The starting design is a 90-residue helical minibinder against a helix-turn-helix domain from Eubacteriales.

Target sequence: MLTELGKYLRKLRIDNGQLLKDMADILGISSANLSAVENGKRKPQYKMIQDIIHHYCLNDEEQDELWDAYAITREEVSLSLENATDKRRDVGLAFARQFDELSSKQMDDILKILHKKP

Starting binder: MTKEEIEEEKEEFFEIVIDTLRSQKAAGNSDPKELIKILKERIKGREFEGKFYSALEDLIAELEDGELTIEEAIENFKVDLELIAERLAQ

Predicted structure:
Amino acid sequence: MLTELGKYLRKLRIDNGQLLKDMADILGISSANLSAVENGKRKPQYKMIQDIIHHYCLNDEEQDELWDAYAITREEVSLSLENATDKRRDVGLAFARQFDELSSKQMDDILKILHKKP
Amino acid sequence: MTKEEIEEEKEEFFEIVIDTLRSQKAAGNSDPKELIKILKERIKGREFEGKFYSALEDLIAELEDGELTIEEAIENFKVDLELIAERLAQ
Repeated sequence: MLTELGKYLRKLRIDNGQLLKDMADILGISSANLSAVENGKRKPQYKMIQDIIHHYCLNDEEQDELWDAYAITREEVSLSLENATDKRRDVGLAFARQFDELSSKQMDDILKILHKKP
Repeated sequence: MTKEEIEEEKEEFFEIVIDTLRSQKAAGNSDPKELIKILKERIKGREFEGKFYSALEDLIAELEDGELTIEEAIENFKVDLELIAERLAQ
């Protein structure tokens, strides 16, 4: 069964007039390996996403959609704290610690804050 | 070409490919090379203007590599045809 990442990659190929083998060659892997990743038989690598963004020159919105598809497929999200300010680090750690305990109202409120422009 | 005409061609193309794969599975033929040969012969006499052939080429590649079941490859093929039809309808 195709993962969310698999659906994204197939659409990307079709929009670019490419075959499975064409994208696999770009990524430096076999078409069998790429198909296995798309169908959830192998885990997608973080580097694969970076290579897709670079080779297909994805804009910001396209990159966000790709990262979302990757995160849904892996069932995890990661936040780098490299070079984070004290406040950014505190927010990141609090969120990670409390994520599983957030109420529906808290999640709605967080989404409202994040959808506002800074 | 109208949205309805695109959908009709997609469904006809899908049915030819799926009927071939299922009839060969029922006859006990699971050799990917033989399946591909039969598919190519069934498609050869039909005119589809090349719209859906990339999906067929990817189906063939997935059948040849052997990582997927025939049913999984058919589901991937269906998704590819839907995506192509959506692109053509823009």

The binder meets the target with helices 3 and 4 and the loop between them. Its Glu62 and Asp80, one from each helix, form salt bridges with target Arg10. Helix 3 lies along target Leu19, Leu20, Ala32 and Ser35, the loop reaches target Asn39, Lys41 and Arg42, and helix 4 covers target Leu2 and Ile14.

All structures and outcomes here come from a structure prediction model, and real binding may differ. Each mutant is made from the best design so far, called the reference, and compared with it. Residues belong to the binder unless marked as the target's.

## Mutant 1: positions 68 and 87

With tyrosine in place of Leu68 and histidine in place of Arg87, the design ranks far lower than the start. In the loop, Tyr68 keeps leucine's packing against target Asn39 and Lys41 and adds hydrogen bonds to target Ser35 and Asn39. On helix 4, His87 trades the salt bridge with target Asp15 for a hydrogen bond. The lost charge or the bulkier loop residue may outweigh the new bonds.

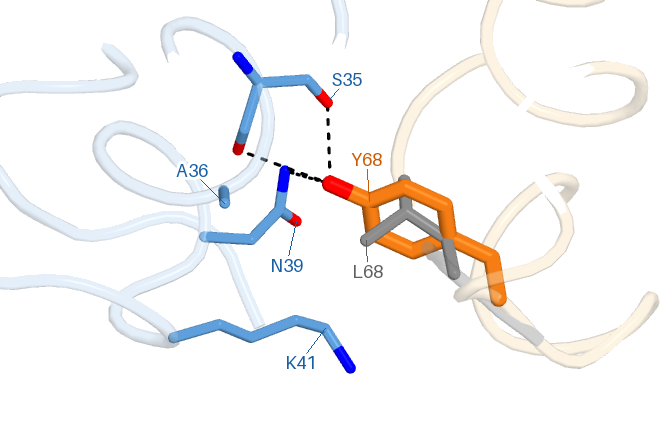
Tyrosine (orange) in place of Leu68 (gray), with target Ser35, Ala36, Asn39 and Lys41 in blue. Each close-up shows one of several predicted models, with close polar atoms joined by dashes; only those that persist from model to model count as bonds in the text.

## Mutant 2: positions 67, 80 and 84

This mutant has tyrosine in place of Glu67, glutamate in place of Asp80 and leucine in place of Ile84. It scores far below the reference. The binder shifts: Glu80 pairs with target Arg13 instead of Arg10, and Leu84 lies on target Leu19 instead of Ile14. Tyr67 replaces a salt bridge with packing, and Asp58 loses its hydrogen bond to the backbone of target Leu20. Keeping the charge at position 80 is not enough to hold the pose in this combination.

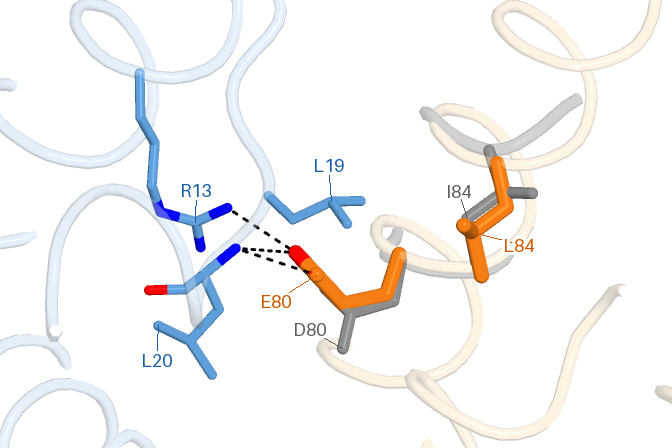
Glutamate in place of Asp80 and leucine in place of Ile84 near target Arg13, Leu19 and Leu20, with the old binder overlaid on the new pose.

## Mutant 3: positions 67 and 79

Isoleucine in place of Glu67 and phenylalanine in place of Val79 give a design that outperforms the reference in silico. Ile67 gives up the loop's salt bridge with target Arg42 and rests against target Ala32. On helix 4, valine reaches only target Leu2, whereas the ring also lies against target Lys7 and Arg10. Covering the nonpolar stems of these charged side chains plausibly helps, though neither mutation is tested alone. Both carry forward in the new reference.

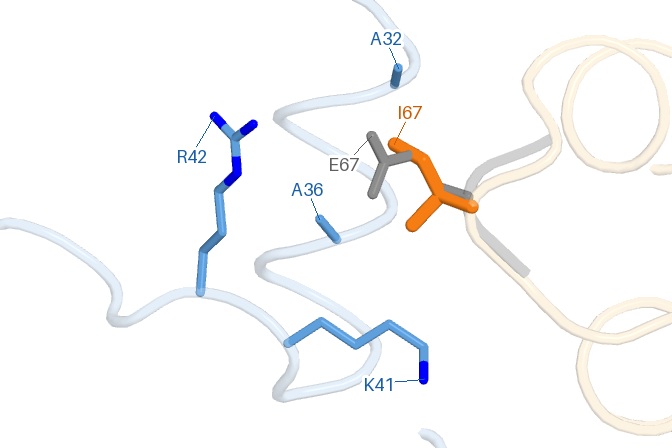
Isoleucine in place of Glu67, with target Ala32, Ala36, Lys41 and Arg42.

## Mutant 4: positions 68, 75 and 80

Aspartate in place of Leu68, valine in place of Glu75 and glycine in place of Asp80 are together predicted to diminish binding sharply. Asp68 forms a salt bridge with target Lys41, and Val75 finds target Met1. Glycine has no side chain to offer target Arg10, and Asp58 turns to target Arg10 and Arg13, abandoning target Leu20. The new ion pairs apparently cannot replace the original arrangement.

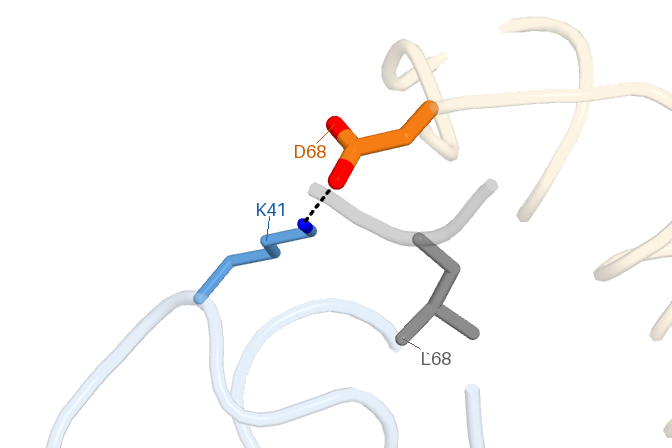
Aspartate in place of Leu68 beside target Lys41, with the old binder overlaid on the new pose.

## Mutant 5: positions 75 and 80

Glycine in place of Glu75, with tryptophan in place of Asp80, ranks much lower. Trp80 leans on target Arg10 but cannot balance its charge, and Glu62 loses its packing against target Leu20 and Ser35. Position 75 has no lasting target contact either way, although glycine could weaken helix 4.

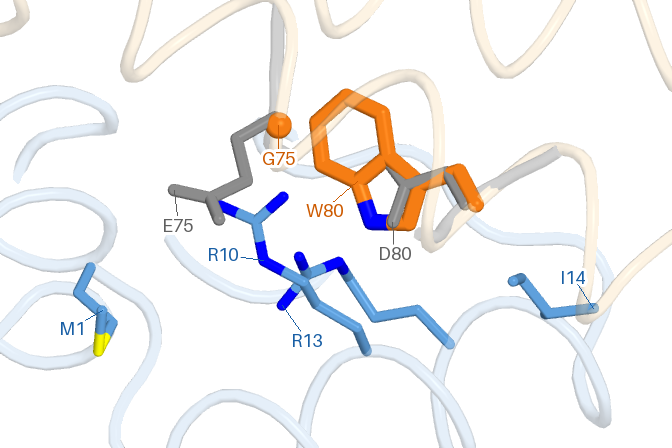
Tryptophan in place of Asp80 and glycine in place of Glu75, with target Met1, Arg10, Arg13 and Ile14.

## Mutant 6: positions 58, 62 and 65

Helix 3 takes asparagine in place of Asp58, histidine in place of Glu62 and glutamate in place of Asp65. The mutant underperforms heavily in silico. Asn58 keeps the hydrogen bond to the backbone of target Leu20 but loses the packing around it. His62 hydrogen-bonds to target Arg10 and Ser35 without a salt bridge. The longer Glu65 still touches target Ala32 but drops the hydrogen bonds to target Ser31 and Ala32. Any of these losses could contribute.

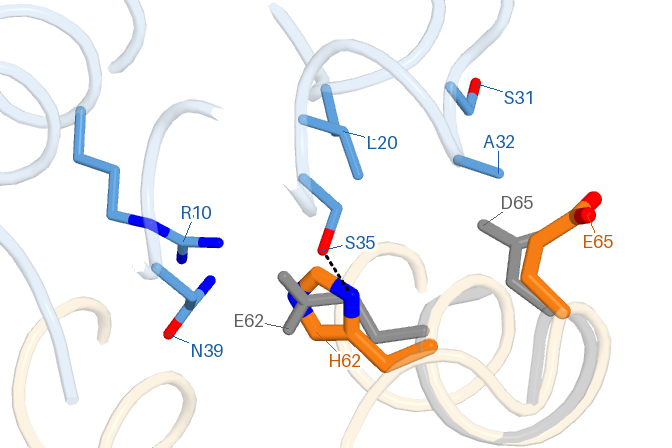
Histidine in place of Glu62 and glutamate in place of Asp65, with target Arg10, Leu20, Ser31, Ala32 and Ser35.

## Mutant 7: positions 67, 76 and 87

Carrying methionine in place of Ile67, glutamine in place of Asn76 and isoleucine in place of Arg87, this mutant scores below the reference. Gln76 reproduces asparagine's contacts with target Leu2, Arg10 and Asn39. Ile87 settles on target Ile14, which Arg87 only grazes in this reference. The flexible Met67 merely brushes target Ala32, and Asp65 loses its bond to target Ser31, so a looser fit around the loop is one possible cause.

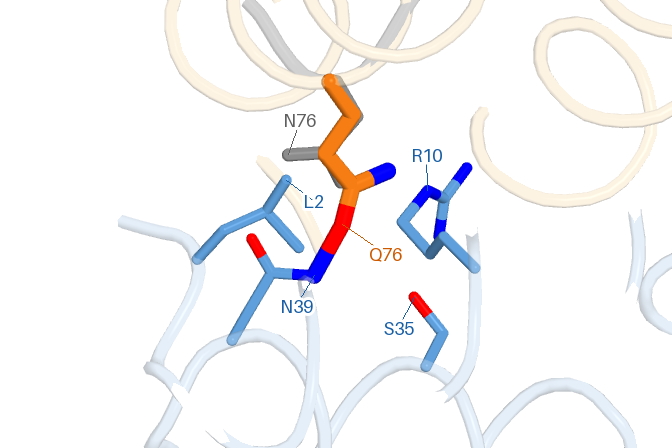
Glutamine in place of Asn76, with target Leu2, Arg10, Ser35 and Asn39.

## Mutant 8: positions 50 and 87

Proline in place of Gly50 and histidine in place of Arg87 leave the ranking about level. Position 50 on helix 3 stays off the target, and His87, like the arginine, only skims target Asp15. Neither is kept. Since histidine is tolerated here, Tyr68 becomes the likelier cause of the drop in mutant 1, although Arg87 has a salt bridge to lose in that background.

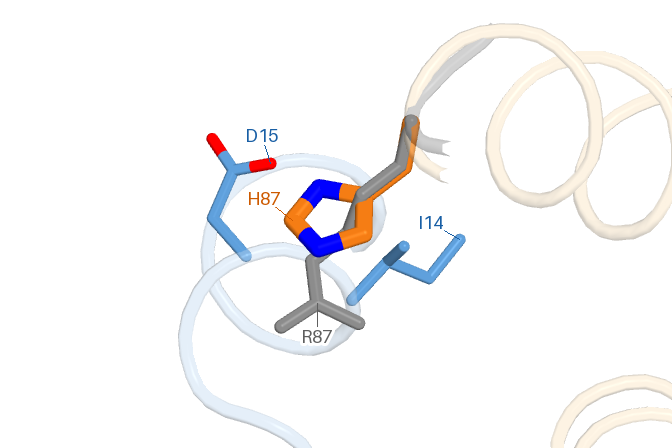
Histidine in place of Arg87, near target Ile14 and Asp15.

## Mutant 9: positions 8, 71 and 86

With glutamine in place of Glu8, aspartate in place of Glu71 and asparagine in place of Glu86, the design scores about the same as the reference. None of these positions on helices 1 and 4 engages the target before or after, which probably explains the tolerance. The reference stays.

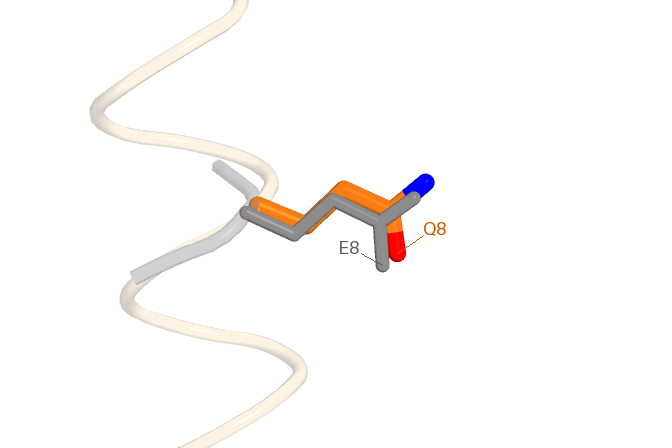
Glutamine in place of Glu8, with no target residue near enough to draw.

## Mutant 10: positions 76 and 80

Aspartate in place of Asn76 and asparagine in place of Asp80 put the design far below the reference. The pair moves a negative charge one turn along helix 4. Asp76 takes up a salt bridge with target Arg10 and keeps the bond to target Asn39, but leaves target Leu2. Asn80 hardly reaches target Arg10 or Ile14. Net charge is unchanged, so the placement of the acid seems to matter.

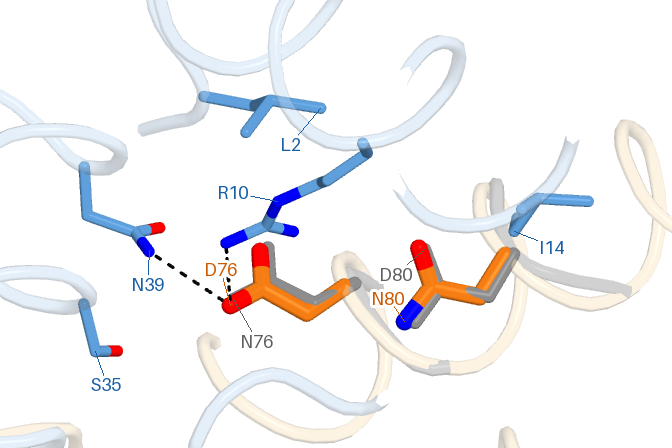
Aspartate in place of Asn76 and asparagine in place of Asp80, with target Leu2, Arg10, Ile14 and Asn39.

## Mutant 11: positions 54, 62 and 79

The mutations are proline in place of Ser54, alanine in place of Glu62 and leucine in place of Phe79. Predicted binding diminishes greatly. Alanine loses all that glutamate does at target Arg10, Leu20 and Ser35, while Leu79 holds target Leu2 and Lys7 but falls short of Arg10. That arginine thus loses both an acid and its aromatic cover. Proline may also strain helix 3.

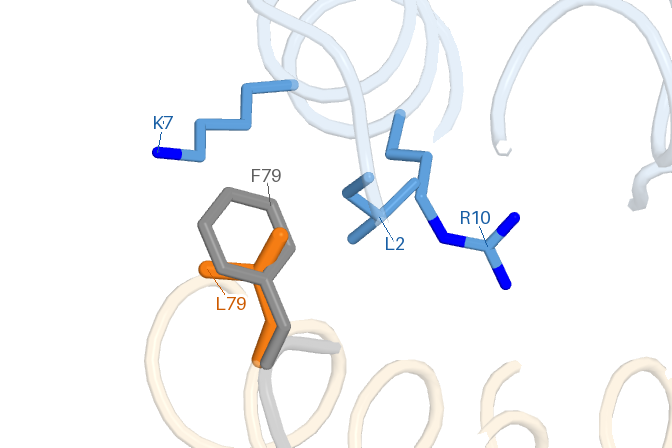
Leucine in place of Phe79, with target Leu2, Lys7 and Arg10.

## Mutant 12: positions 58 and 80

A mutant with alanine in place of Asp58 and glutamine in place of Asp80 ranks far lower. Ala58 still touches target Leu20, but the backbone hydrogen bond passes to Glu57. Gln80 stays on target Ile14 and offers target Arg10 a neutral hydrogen bond, probably a poor substitute for the salt bridge. Glu62 also loses packing, suggesting that helix 3 sits less snugly.

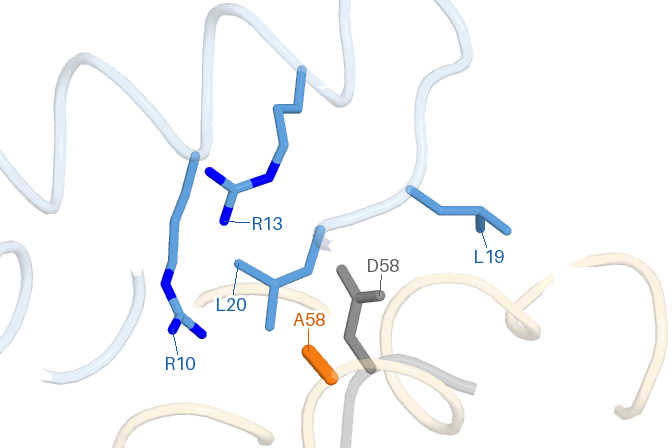
Alanine in place of Asp58, with target Arg10, Arg13, Leu19 and Leu20.

## Mutant 13: positions 72, 75 and 80

Helix 4 receives methionine in place of Glu72, phenylalanine in place of Glu75 and tyrosine in place of Asp80, and the design severely underperforms in silico. The model cannot place this binder reliably, so no new contacts can be read. Removing the acids that pair with target Lys41 and Arg10 is a plausible cause.

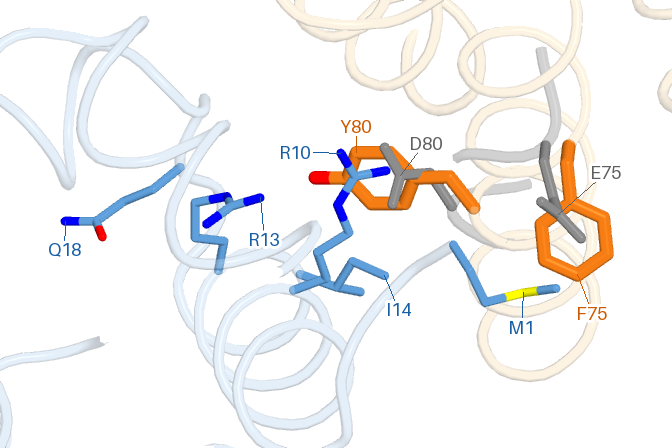
Tyrosine in place of Asp80 and phenylalanine in place of Glu75, with target Met1, Arg10, Arg13, Ile14 and Gln18.

## Mutant 14: positions 54, 72 and 76

The combination of aspartate in place of Ser54, isoleucine in place of Glu72 and serine in place of Asn76 scores far below the reference. Asp54 gains contact with target Leu19. Ile72 rests on target Asn39 but forfeits the salt bridge to target Lys41, which Leu68 also releases. Serine appears too short to bond with target Asn39 or reach target Leu2. These losses likely outweigh the added packing.

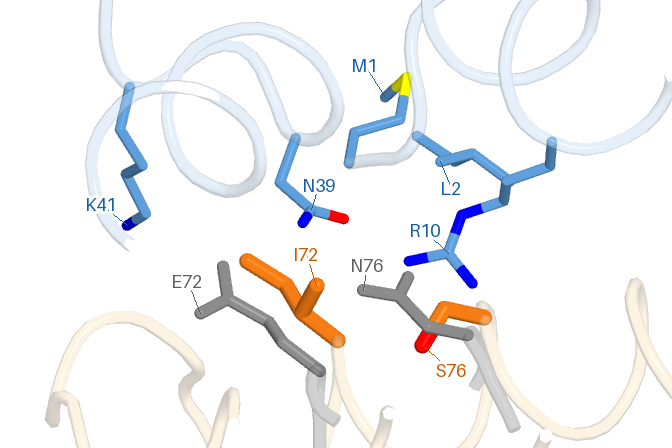
Serine in place of Asn76 and isoleucine in place of Glu72, with target Leu2, Arg10, Asn39 and Lys41.

## Mutant 15: positions 68, 76 and 79

Phenylalanine in place of Leu68, arginine in place of Asn76 and leucine in place of Phe79 are predicted to diminish binding steeply. No dependable arrangement of the complex emerges, so new contacts cannot explain the result. Judging from the reference, Arg76 would bring a bulky positive group beside target Arg10, and Phe68 might crowd target Asn39 and Lys41.

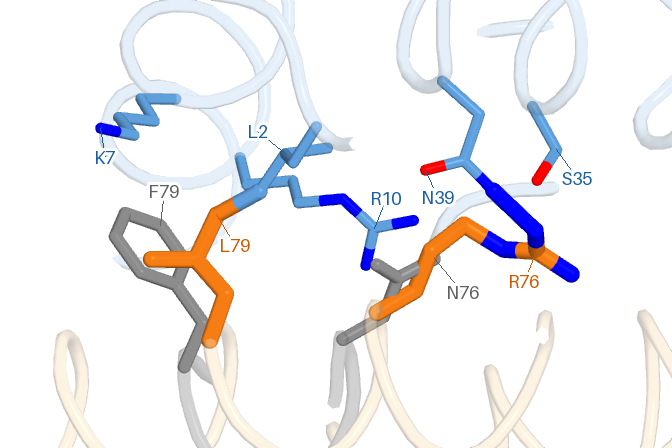
Arginine in place of Asn76 and leucine in place of Phe79, with target Leu2, Lys7, Arg10 and Asn39.

## Mutant 16: positions 62 and 87

With aspartate in place of Glu62 and glutamate in place of Arg87, the design ranks lower. Asp62 preserves the salt bridge with target Arg10 and the hydrogen bond to target Ser35, but the shorter chain no longer packs against target Leu20 or Ser35. Glu87 sets a negative charge near target Asp15. Lost packing, repulsion or both may be responsible.

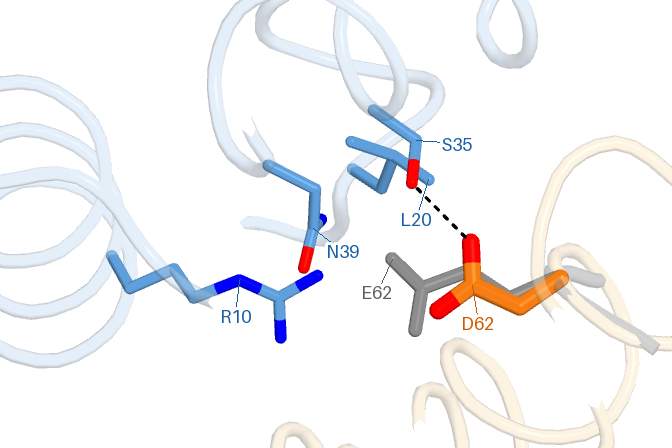
Aspartate in place of Glu62, with target Arg10, Leu20, Ser35 and Asn39.

## Mutant 17: positions 24, 36 and 54

This mutant has glutamate in place of Gln24, serine in place of Ile36 and methionine in place of Ser54. It scores above the reference. Positions 24 and 36, on helices 1 and 2, make no sustained target contact. On helix 3, serine only grazes target Leu19, whereas the long, nonpolar Met54 lies across target Gly17, Gln18 and Leu19. That wider contact is the likeliest explanation, though it is not isolated. All three mutations are kept.

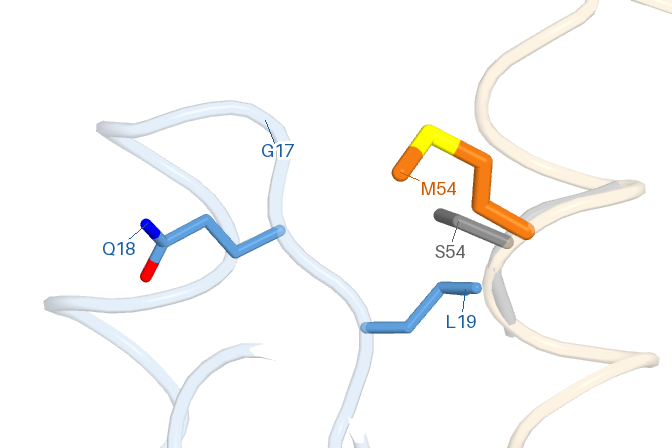
Methionine in place of Ser54, with target Gly17, Gln18 and Leu19.

## The resulting design

Mutant 17 is the best design overall, ranking higher than the start with a confidently predicted interface. It carries Glu24, Ser36, Met54, Ile67 and Phe79, with Ile67 now resting on target Ala36.

Final binder: MTKEEIEEEKEEFFEIVIDTLRSEKAAGNSDPKELSKILKERIKGREFEGKFYMALEDLIAELEDGILTIEEAIENFKFDLELIAERLAQ

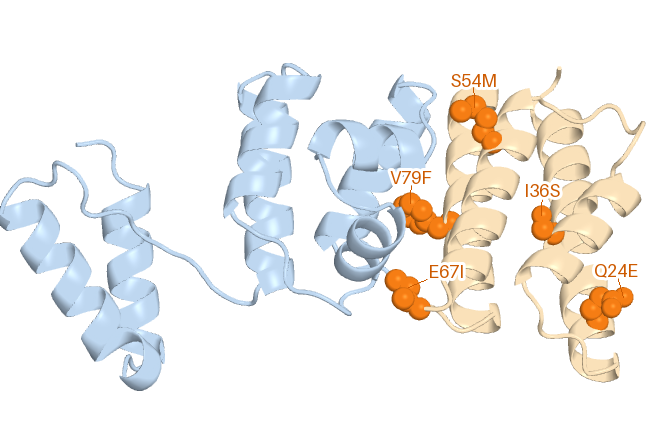
The final complex, with the target pale blue, the binder pale orange and side chains that differ from the start as orange spheres.

The predictions favor a binder built around target Arg10, although mutations come in groups and individual roles remain inferences. Glu62 and Asp80 supply the charge, and their length appears to matter too, since every mutant altering either ranks lower. Asn76 adds a compact neutral amide that bonds to target Asn39, and an aromatic ring at 79 covers target Leu2, Lys7 and Arg10.

Around that center, the predictions favor aspartate at 58 for the backbone of target Leu20, aspartate at 65 for that of target Ala32, and glutamate at 72 for target Lys41. Nonpolar side chains line the edges: methionine at 54, isoleucine at 67, leucine at 68, and Leu83 and Ile84 over target Ile14. The predictions argue against removing or relocating the acids around target Arg10, putting an aromatic or acidic residue at 68, and placing like charges beside target Arg10 or Asp15.